Scientist: A lone tryptophan sits on a strand at this site, among aliphatic and acidic side chains. The target is a bacterial HTH gntR-type domain-containing protein, and the binder is a nanobody.

The target sequence is: MSGNRKAPIYVQLAETIKGRILRNEYRTGELISSAKDIEKEFEVSAITVRKATNILVQEGYLSSKQGIGTRVTRRPDDLAELKLSGNFWDWVDSALTRHLKPETHILEIVTVPCPKRIGELLKIKDDELIWRMKRVRKINGQPASFIVNHASLNLMAGVSEKHFSKQSFLNVFRDHCGVKLSGVEQSVWATVADIDISKKLEVDFGDPVFLVENTYLDSSQNPVEVSCFYFRGDKYVYKTKISF

The starting nanobody is: DVQLVESGGGLVQPGGSLRLSCAASGRTEDILAMGWFRQAPGKAREFVVAILPSTSSGDAVSLEGRFTISRDNAKNTVYLQINSLRPEDTAVYYCASWDKRSSGGRWRRNEPDYWGQGTLVTVSS

Folding the sequences together gives this model.
Amino acid sequence: MSGNRKAPIYVQLAETIKGRILRNEYRTGELISSAKDIEKEFEVSAITVRKATNILVQEGYLSSKQGIGTRVTRRPDDLAELKLSGNFWDWVDSALTRHLKPETHILEIVTVPCPKRIGELLKIKDDELIWRMKRVRKINGQPASFIVNHASLNLMAGVSEKHFSKQSFLNVFRDHCGVKLSGVEQSVWATVADIDISKKLEVDFGDPVFLVENTYLDSSQNPVEVSCFYFRGDKYVYKTKISF
Amino acid sequence: DVQLVESGGGLVQPGGSLRLSCAASGRTEDILAMGWFRQAPGKAREFVVAILPSTSSGDAVSLEGRFTISRDNAKNTVYLQINSLRPEDTAVYYCASWDKRSSGGRWRRNEPDYWGQGTLVTVSS
């Protein structure tokens, strides 16, 4: 099964310039590099540069004026910051306190055979059943993240689905599961949307996605819950501050 | 004790749909989870899906995109919706439940505490 076909060069160039815009290498309203500078930097033709910039004009990232140049335009959506600091409580609540009007939609709450990765993280054997919840978080009516939670059945036995409609998962966990959380082990991966993620996030197959995997620890340092967050790469930026 | 009664099985054509029901009675307050198994002719019984009735939303699980589980807690009933039926889905479908007080504090997939009698689903080829 061959997948060796690459996107046309002008599509690759468009994505490169778009990446620079998203990383703030150009500010809104700023001129990007001239067409000739882009031709030289990427060793591409003038036609290729025009095709690439026309894609970004059509997508609302650039505007061109003859004799002036090509400017970064204001994007329709703001990027939301993920504050994945050592204070793990803050980053969960920050999305709820922003005036971005987040909504959480529960897709499922089920009992499943424990997945291998989750079992390694929670120290649960493959032959056991585990609690799983799937949710989509929307910002201004659009899906922004897809969330998968796993926990032991015993821990979740006293929890009702109604608890999740009004509270963050961490608040439900603290207030209704009787567990004192003391830490999180966090892994962050860059990945792309597969078929399931693309449907949940309403993005194209292969679009950029952050995977954040949090293993929450109780006061005795035992793992109690694994949260997997799939964030749209075009709506979020990971931000942290490390002091010395 | 808990009693489980399945219904809704029958003969369907490939591509069709069925909705199976499992009604629980008896000490239903002791139920932690309810779910479905199936046993094809000559095969071992296999786990299909389960839920925690007390914590589950009304939304269904799409297993492989064809199986959806839901519940009606007022009736102590769990449903299995099977769409796009294939001949290999032919099996006896069993409801099963796991008690909150299962021994050892473990809920092993293949060791439910109670079983229903099963309902036959036949998909003609």
């Amino acid at each position: 099964m061959s997948g060796n076909r690459k996107a046309p060069i002008y599509v690759q160039l468009a994505e490169t310039i778009k990446g620079r815009i998203l990383r703030n290498e150009y500010r809104t309203g700023e001129l990007i590099s001239s067409a000739k500078d882009i031709e030289k930097e990427f060793e591409v033709s003038a036609i290729t540069v025009r095709k690439a910039t026309n894609i970004l004009v059509q997508e609302g990232y650039l505007s061109s004026k003859q004799g002036i140049g090509t400017r970064v335009t204001r994007r329709p959506d703001d990027l939301a910051e993920l504050k994945l600091s050592g204070n793990f409580w803050d980053w969960v609540d920050s999305a709820l306190t922003r005036h971005l009007k987040p909504e959480t939609h529960i897709l499922e709450i089920v009992t499943v055979p424990c997945p291998k990765r989750i079992g390694e993280l929670l120290k649960i054997k493959d032959d056991e059943l585990i609690w799983r919840m799937k949710r989509v978080r929307k910002i201004n009516g659009q899906p922004a993240s897809f969330i998968v939670n796993h926990a032991s059945l015993n821990l979740m036995a006293g929890v009702s689905e109604k608890h999740f409609s009004k509270q963050s998962f961490l608040n439900v966990f603290r207030d209704h599961c009787g567990v004192k959380l003391s830490g999180v082990e966090q892994s962050v991966w860059a990945t792309v949307a597969d078929i399931d993620i693309s449907k949940k996030l309403e993005v194209d197959f292969g679009d950029p996605v952050f995977l954040v995997e949090n293993t929450y620890l109780d006061s005795s340092q035992n793992p109690v819950e694994v949260s997997c967050f799939y964030f749209r790469g075009d709506k979020y930026v990971y931000k942290t501050k490390i002091s010395f | 004790d808990v009693q489980l009664v399945e219904s809704g099985g029958g003969l369907v054509q490939p591509g069709g749909s069925l909705r199976l029901s499992c009604a629980a009675s008896g000490r239903t307050e002791d139920i932690l989870a309810m779910g479905w198994f199936r046993q094809a002719p000559g095969k071992a019984r296999e786990f299909v899906v389960a839920i925690l009735p007390s914590t589950s939303s009304g939304d269904a699980v799409s297993l492989e995109g064809r199986f959806t589980i839901s519940r009606d807690n007022a009736k102590n009933t769990v449903y299995l919706q099977i769409n796009s039926l294939r001949p290999e889905d032919t099996a006896v479908y069993y409801c099963a439940s796991w008690d909150k007080r299962s021994s050892g504090g473990r809920w092993r997939r293949n060791e439910p505490d109670y079983w229903g009698q099963g309902t036959l689903v036949t998909v003609s080829s």

How do they meet?

Colleague: All structures and binding changes here are a computational model's assessment of predicted interfaces, not measurements. Numbering runs sequentially along each chain. The binder's L52, in CDR2, rests against the target's W131, L153 and M156. Binder A50, W107 and R109 form backbone hydrogen bonds with target T111, L129 and D127, respectively. Each variant is compared with the template, the best design so far, from which it is made.

Scientist: What does P53A do in CDR2?

Colleague: The modelled interaction gets stronger, and this becomes the template. Neither residue keeps steady contact with the target, but binder F47, S56 and V61 gain contacts with target V112, E161 and I109. Removing proline's backbone constraint may let the loop settle differently.

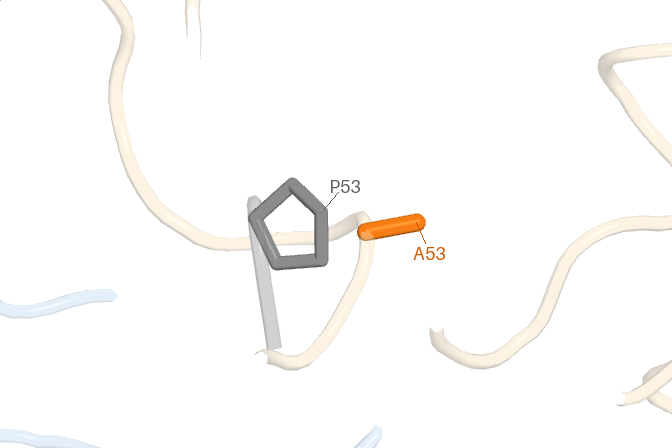
P53A, with no target residue near enough to draw; close-ups show old side chains in gray, new ones in orange and target residues in blue. Here and below, any dashes link polar atoms that lie close in one sampled model; the text goes by what most predictions agree on, which may be fewer bonds.

Scientist: And S54V, next door?

Colleague: Predicted binding is about the same, so serine stays. Its hydrogen bonds to the target backbone at A157 and V159 give way to valine packing against G158, while binder T55 reaches target I109. The new packing may offset the lost bonds.

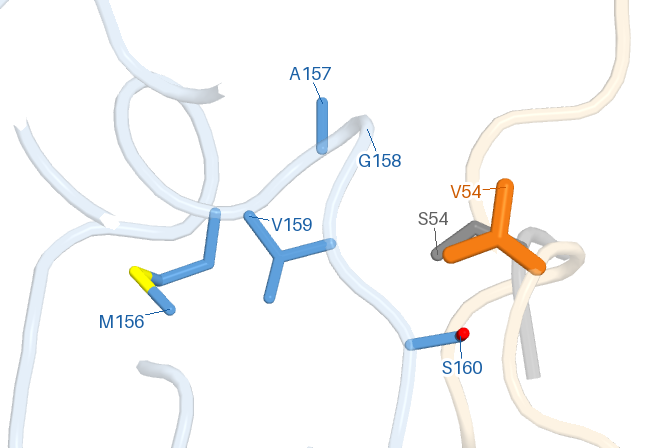
S54V beside target A157, G158 and V159.

Scientist: What about S54M with L32R in CDR1?

Colleague: The modelled interaction gets much weaker, and the binder cannot be placed reliably. In the template, L32 lies against target L153 and A157. Arginine may suit that nonpolar patch poorly, or methionine may crowd the target loop, but the effects cannot be separated.

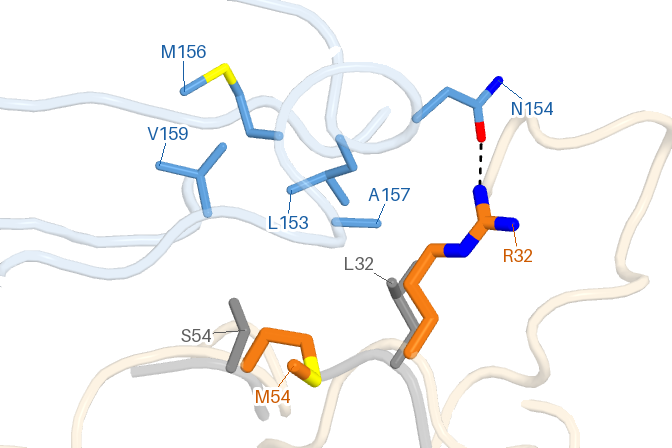
S54M and L32R with target L153, A157 and V159.

Scientist: And S54D alone?

Colleague: It leaves a far weaker modelled interaction, with no trustworthy arrangement to inspect. Since valine is tolerated, losing serine's hydrogen bonds seems insufficient to explain this. A negative charge facing the target's backbone carbonyls is a plausible cause.

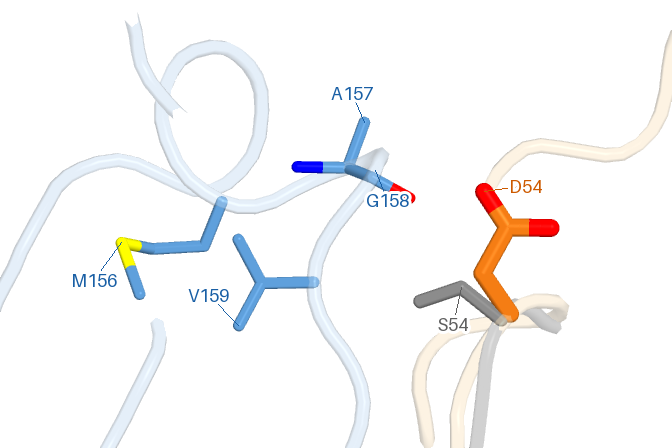
S54D near target M156, A157, G158 and V159.

Scientist: How do A50S and S56P fare together in CDR2?

Colleague: Predicted binding weakens sharply, and the binder's placement is uncertain. Template A50 packs against target T111, while S56 hydrogen-bonds to target E161 through both backbone and side chain. Serine adds polarity at the first spot, and proline removes the amide hydrogen and hydroxyl at the second. Either could be responsible.

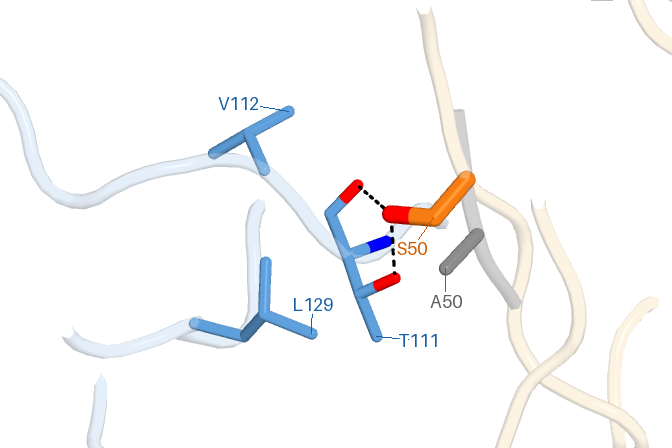
A50S with target T111, V112 and L129.

Scientist: What happens with R109Y in CDR3?

Colleague: That strengthens the modelled interaction and joins P53A in the template. Tyrosine keeps arginine's backbone bond to target D127 and its packing against P113 and L129, and adds packing against D127. A neutral ring probably suits this proline and leucine surface better than a flexible, charged chain.

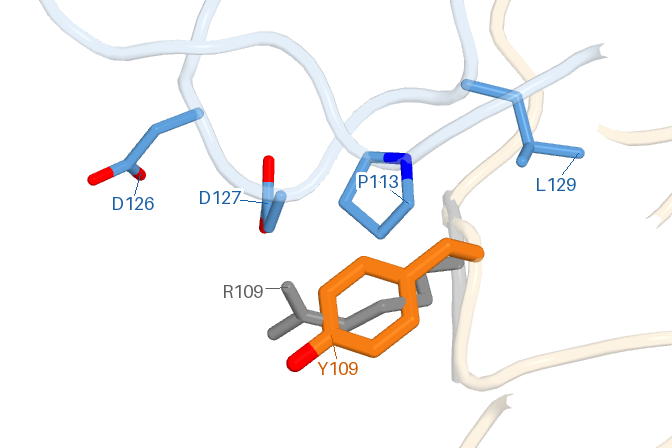
R109Y against target P113, D127 and L129.

Scientist: Suppose W107F comes with Y109I?

Colleague: The modelled interaction becomes much weaker. F107 still touches target L153 and N154, and I109 keeps tyrosine's partners while adding target E128, so these contacts do not explain the drop. Packing shifts along target V110 to V112, but neither edit can be singled out.

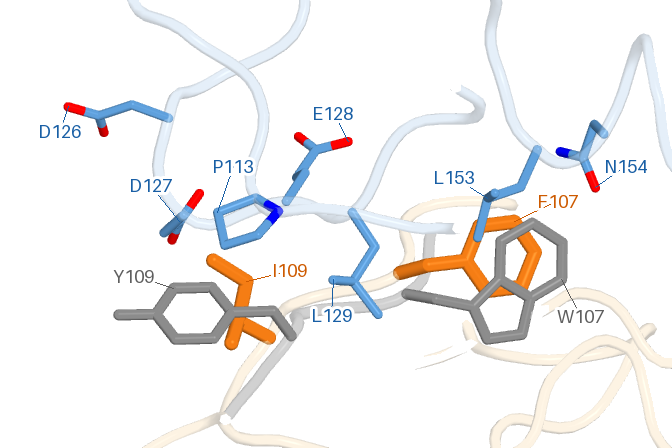
W107F and Y109I with target P113, L129, L153 and N154.

Scientist: What about I51V in CDR2?

Colleague: Predicted strength is essentially unchanged, and isoleucine stays. Both residues only graze the target strand around I109 and T111, so one methyl group probably matters little.

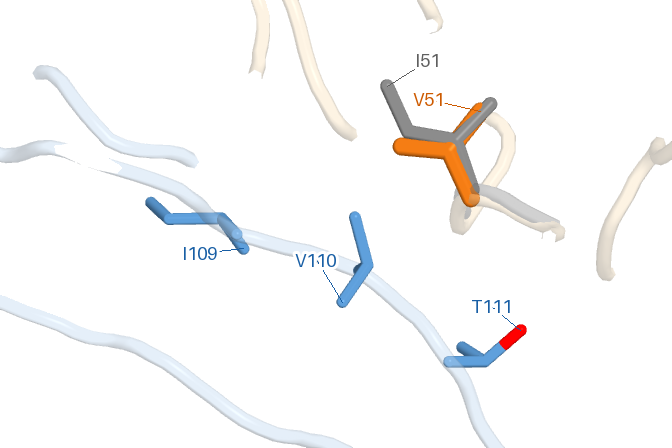
I51V alongside target I109, V110 and T111.

Scientist: And L52K with D59G, in the same loop?

Colleague: Together they weaken the modelled interaction. Leucine touches target T111, W131, L153 and M156, whereas lysine keeps only the L153 packing and bonds to M156's backbone. Glycine largely withdraws from target E161. I suspect the charge in a hydrophobic patch, though the pair does not isolate it.

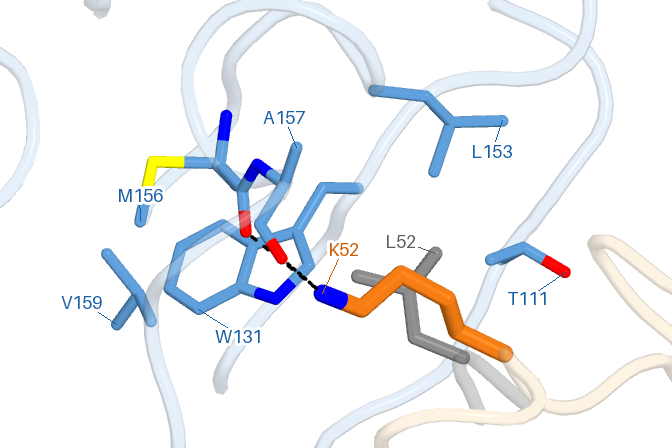
L52K among target T111, W131, L153 and M156.

Scientist: What comes of S103G plus Y109R in CDR3?

Colleague: A weaker modelled interaction, so neither is kept. Position 103 has no lasting target contact either way, and arginine gives up tyrosine's packing against target D127. That fits a reversal of the earlier gain, although glycine could contribute.

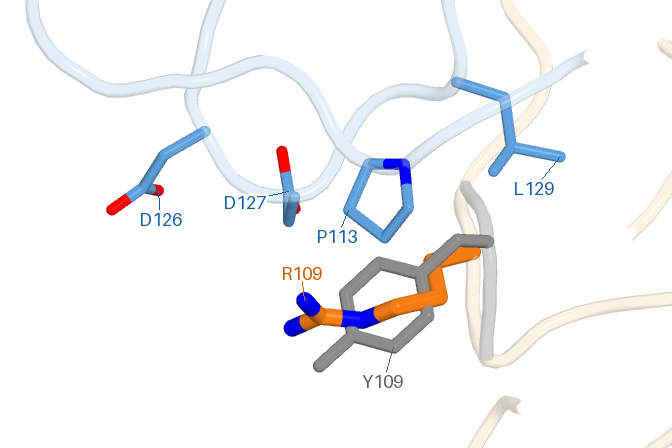
Y109R with target P113, D127 and L129.

Scientist: How does D59S do?

Colleague: The modelled interaction holds roughly level, and the template stands. Serine replaces an acid close to the target's acidic E161 with a hydrogen bond to it. That looks favorable, and the contacts do not show why no gain follows.

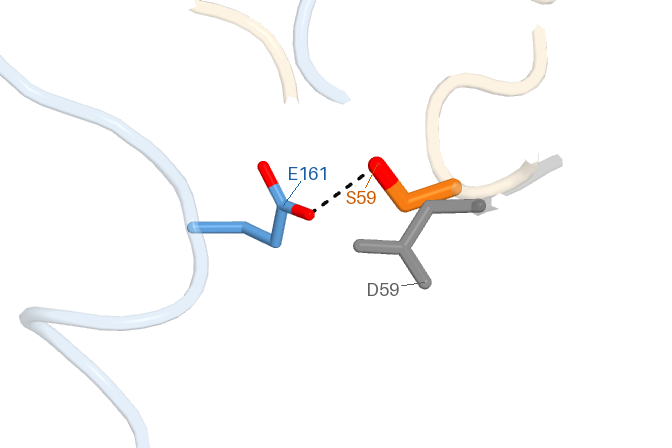
D59S beside target E161.

Scientist: And Y109F?

Colleague: There is no clear change in predicted binding, so tyrosine remains. Phenylalanine preserves the contacts with target P113, D127 and L129, suggesting that the hydroxyl is dispensable.

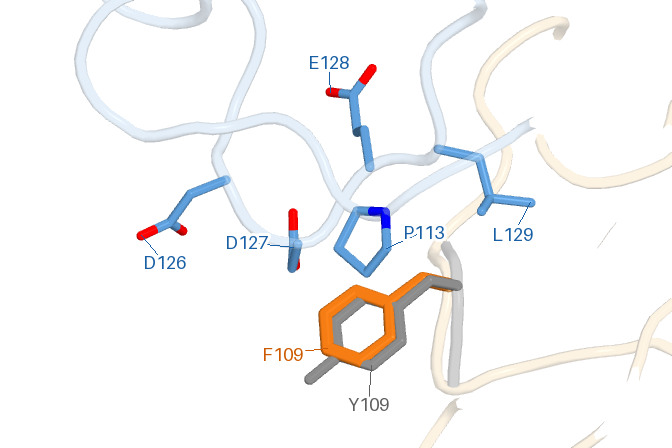
Y109F against target P113, D127 and L129.

Scientist: What about Y109K?

Colleague: With lysine, the modelled interaction gets weaker. Like arginine, it retains the backbone bond to target D127 and touches P113 and L129, but lacks the packing against D127. Despite the nearby acids, this spot seems to prefer an uncharged side chain.

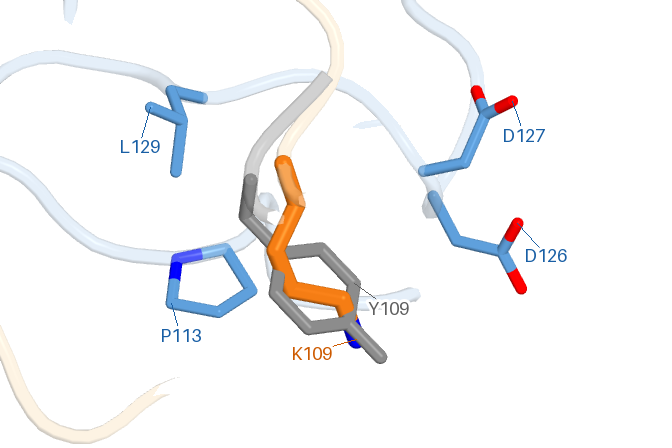
Y109K near target P113, D126, D127 and L129.

Scientist: How does L52F in CDR2 fare with R106Q in CDR3?

Colleague: The modelled interaction gets far weaker, so neither is kept. Phenylalanine still meets target W131, L153 and M156, adds A157, and trades packing against T111 for a backbone hydrogen bond, while binder S54 loses its bond to target A157. Glutamine stays against target E128 but cannot form arginine's salt bridge. The bulkier ring, the missing charge or both could be the cause.

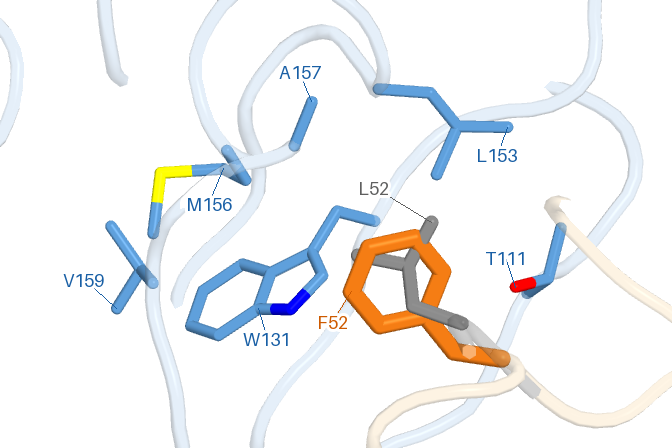
L52F among target T111, W131, L153, M156 and A157.

Scientist: And R108K in CDR3?

Colleague: Modelled strength stays about where it was, and arginine is retained. Lysine still lies against target D127 but loses the salt bridge, so that ion pair may contribute little.

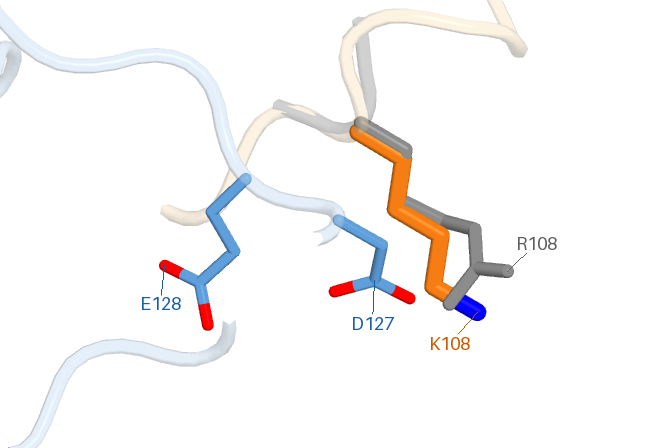
R108K with target D127 and E128.

Scientist: What does Y109V do?

Colleague: It leaves the modelled interaction much the same, and the template is unchanged. Valine keeps tyrosine's target partners and adds E128, so a ring appears unnecessary. This casts suspicion on W107F in the earlier pair with Y109I, without proving it.

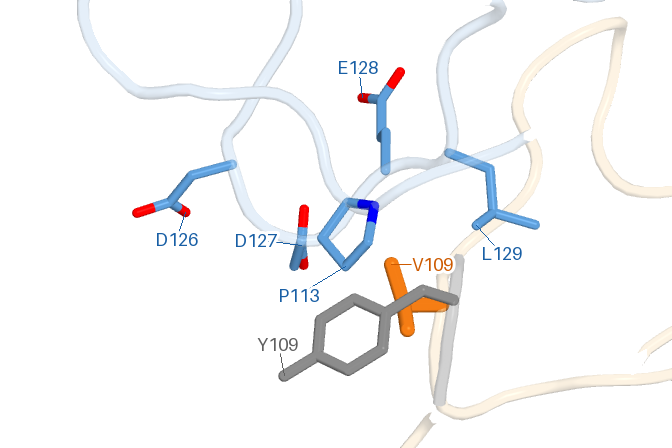
Y109V with target P113, D127, E128 and L129.

Scientist: How about T55V with D59G in CDR2?

Colleague: The modelled interaction grows stronger, and both edits enter the template. Threonine only brushes target E161, whereas valine packs against target I109. Glycine removes the acid near E161, and binder G58 gains a backbone hydrogen bond with target I109. Nonpolar packing and a more pliable loop may cooperate, but their shares are unknown. D59G also accompanies L52K in an earlier variant, which makes lysine the likelier liability there.

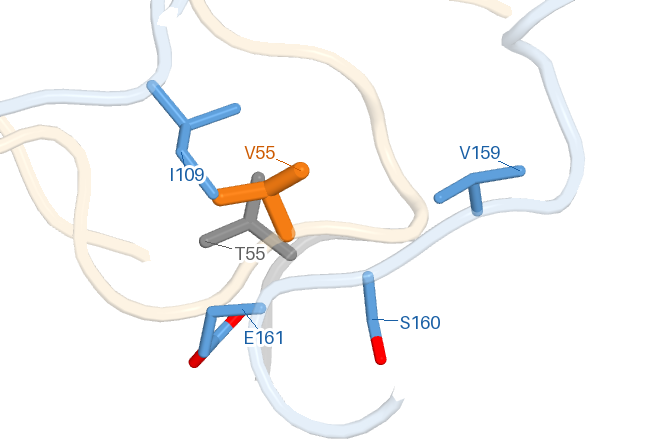
T55V with target I109, V159, S160 and E161.

Scientist: Which design is best overall?

Colleague: The one carrying P53A, T55V, D59G and R109Y. Its modelled interaction is much stronger than the starting nanobody's, and its interface is confidently predicted.

Its sequence is: DVQLVESGGGLVQPGGSLRLSCAASGRTEDILAMGWFRQAPGKAREFVVAILASVSSGGAVSLEGRFTISRDNAKNTVYLQINSLRPEDTAVYYCASWDKRSSGGRWRYNEPDYWGQGTLVTVSS

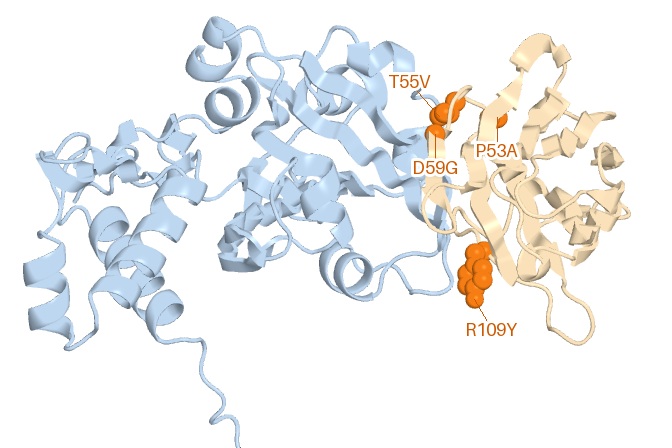
The whole final complex, with the target pale blue, the binder pale orange and side chains that differ from the start as orange spheres.

Scientist: So what does this target want from a binder?

Colleague: The predictions favor backbone pairing surrounded by nonpolar packing. Binder A50, G58, W107 and Y109 bond to the backbone of target T111, I109, L129 and D127. Binder L52 covers target W131 and M156, while binder L32 and W107 meet target L153, and framework F47, V49 and V61 line the target strand around V110 and V112.

On the binder, the predictions favor tyrosine, phenylalanine or valine at 109, alanine over proline at 53, a small neutral residue at 54, and valine at 55 paired with glycine at 59. They argue against aspartate at 54 and a positive charge at 109. Keeping L32, A50, L52, S56, R106 and W107 also looks prudent, though that evidence comes only from paired edits.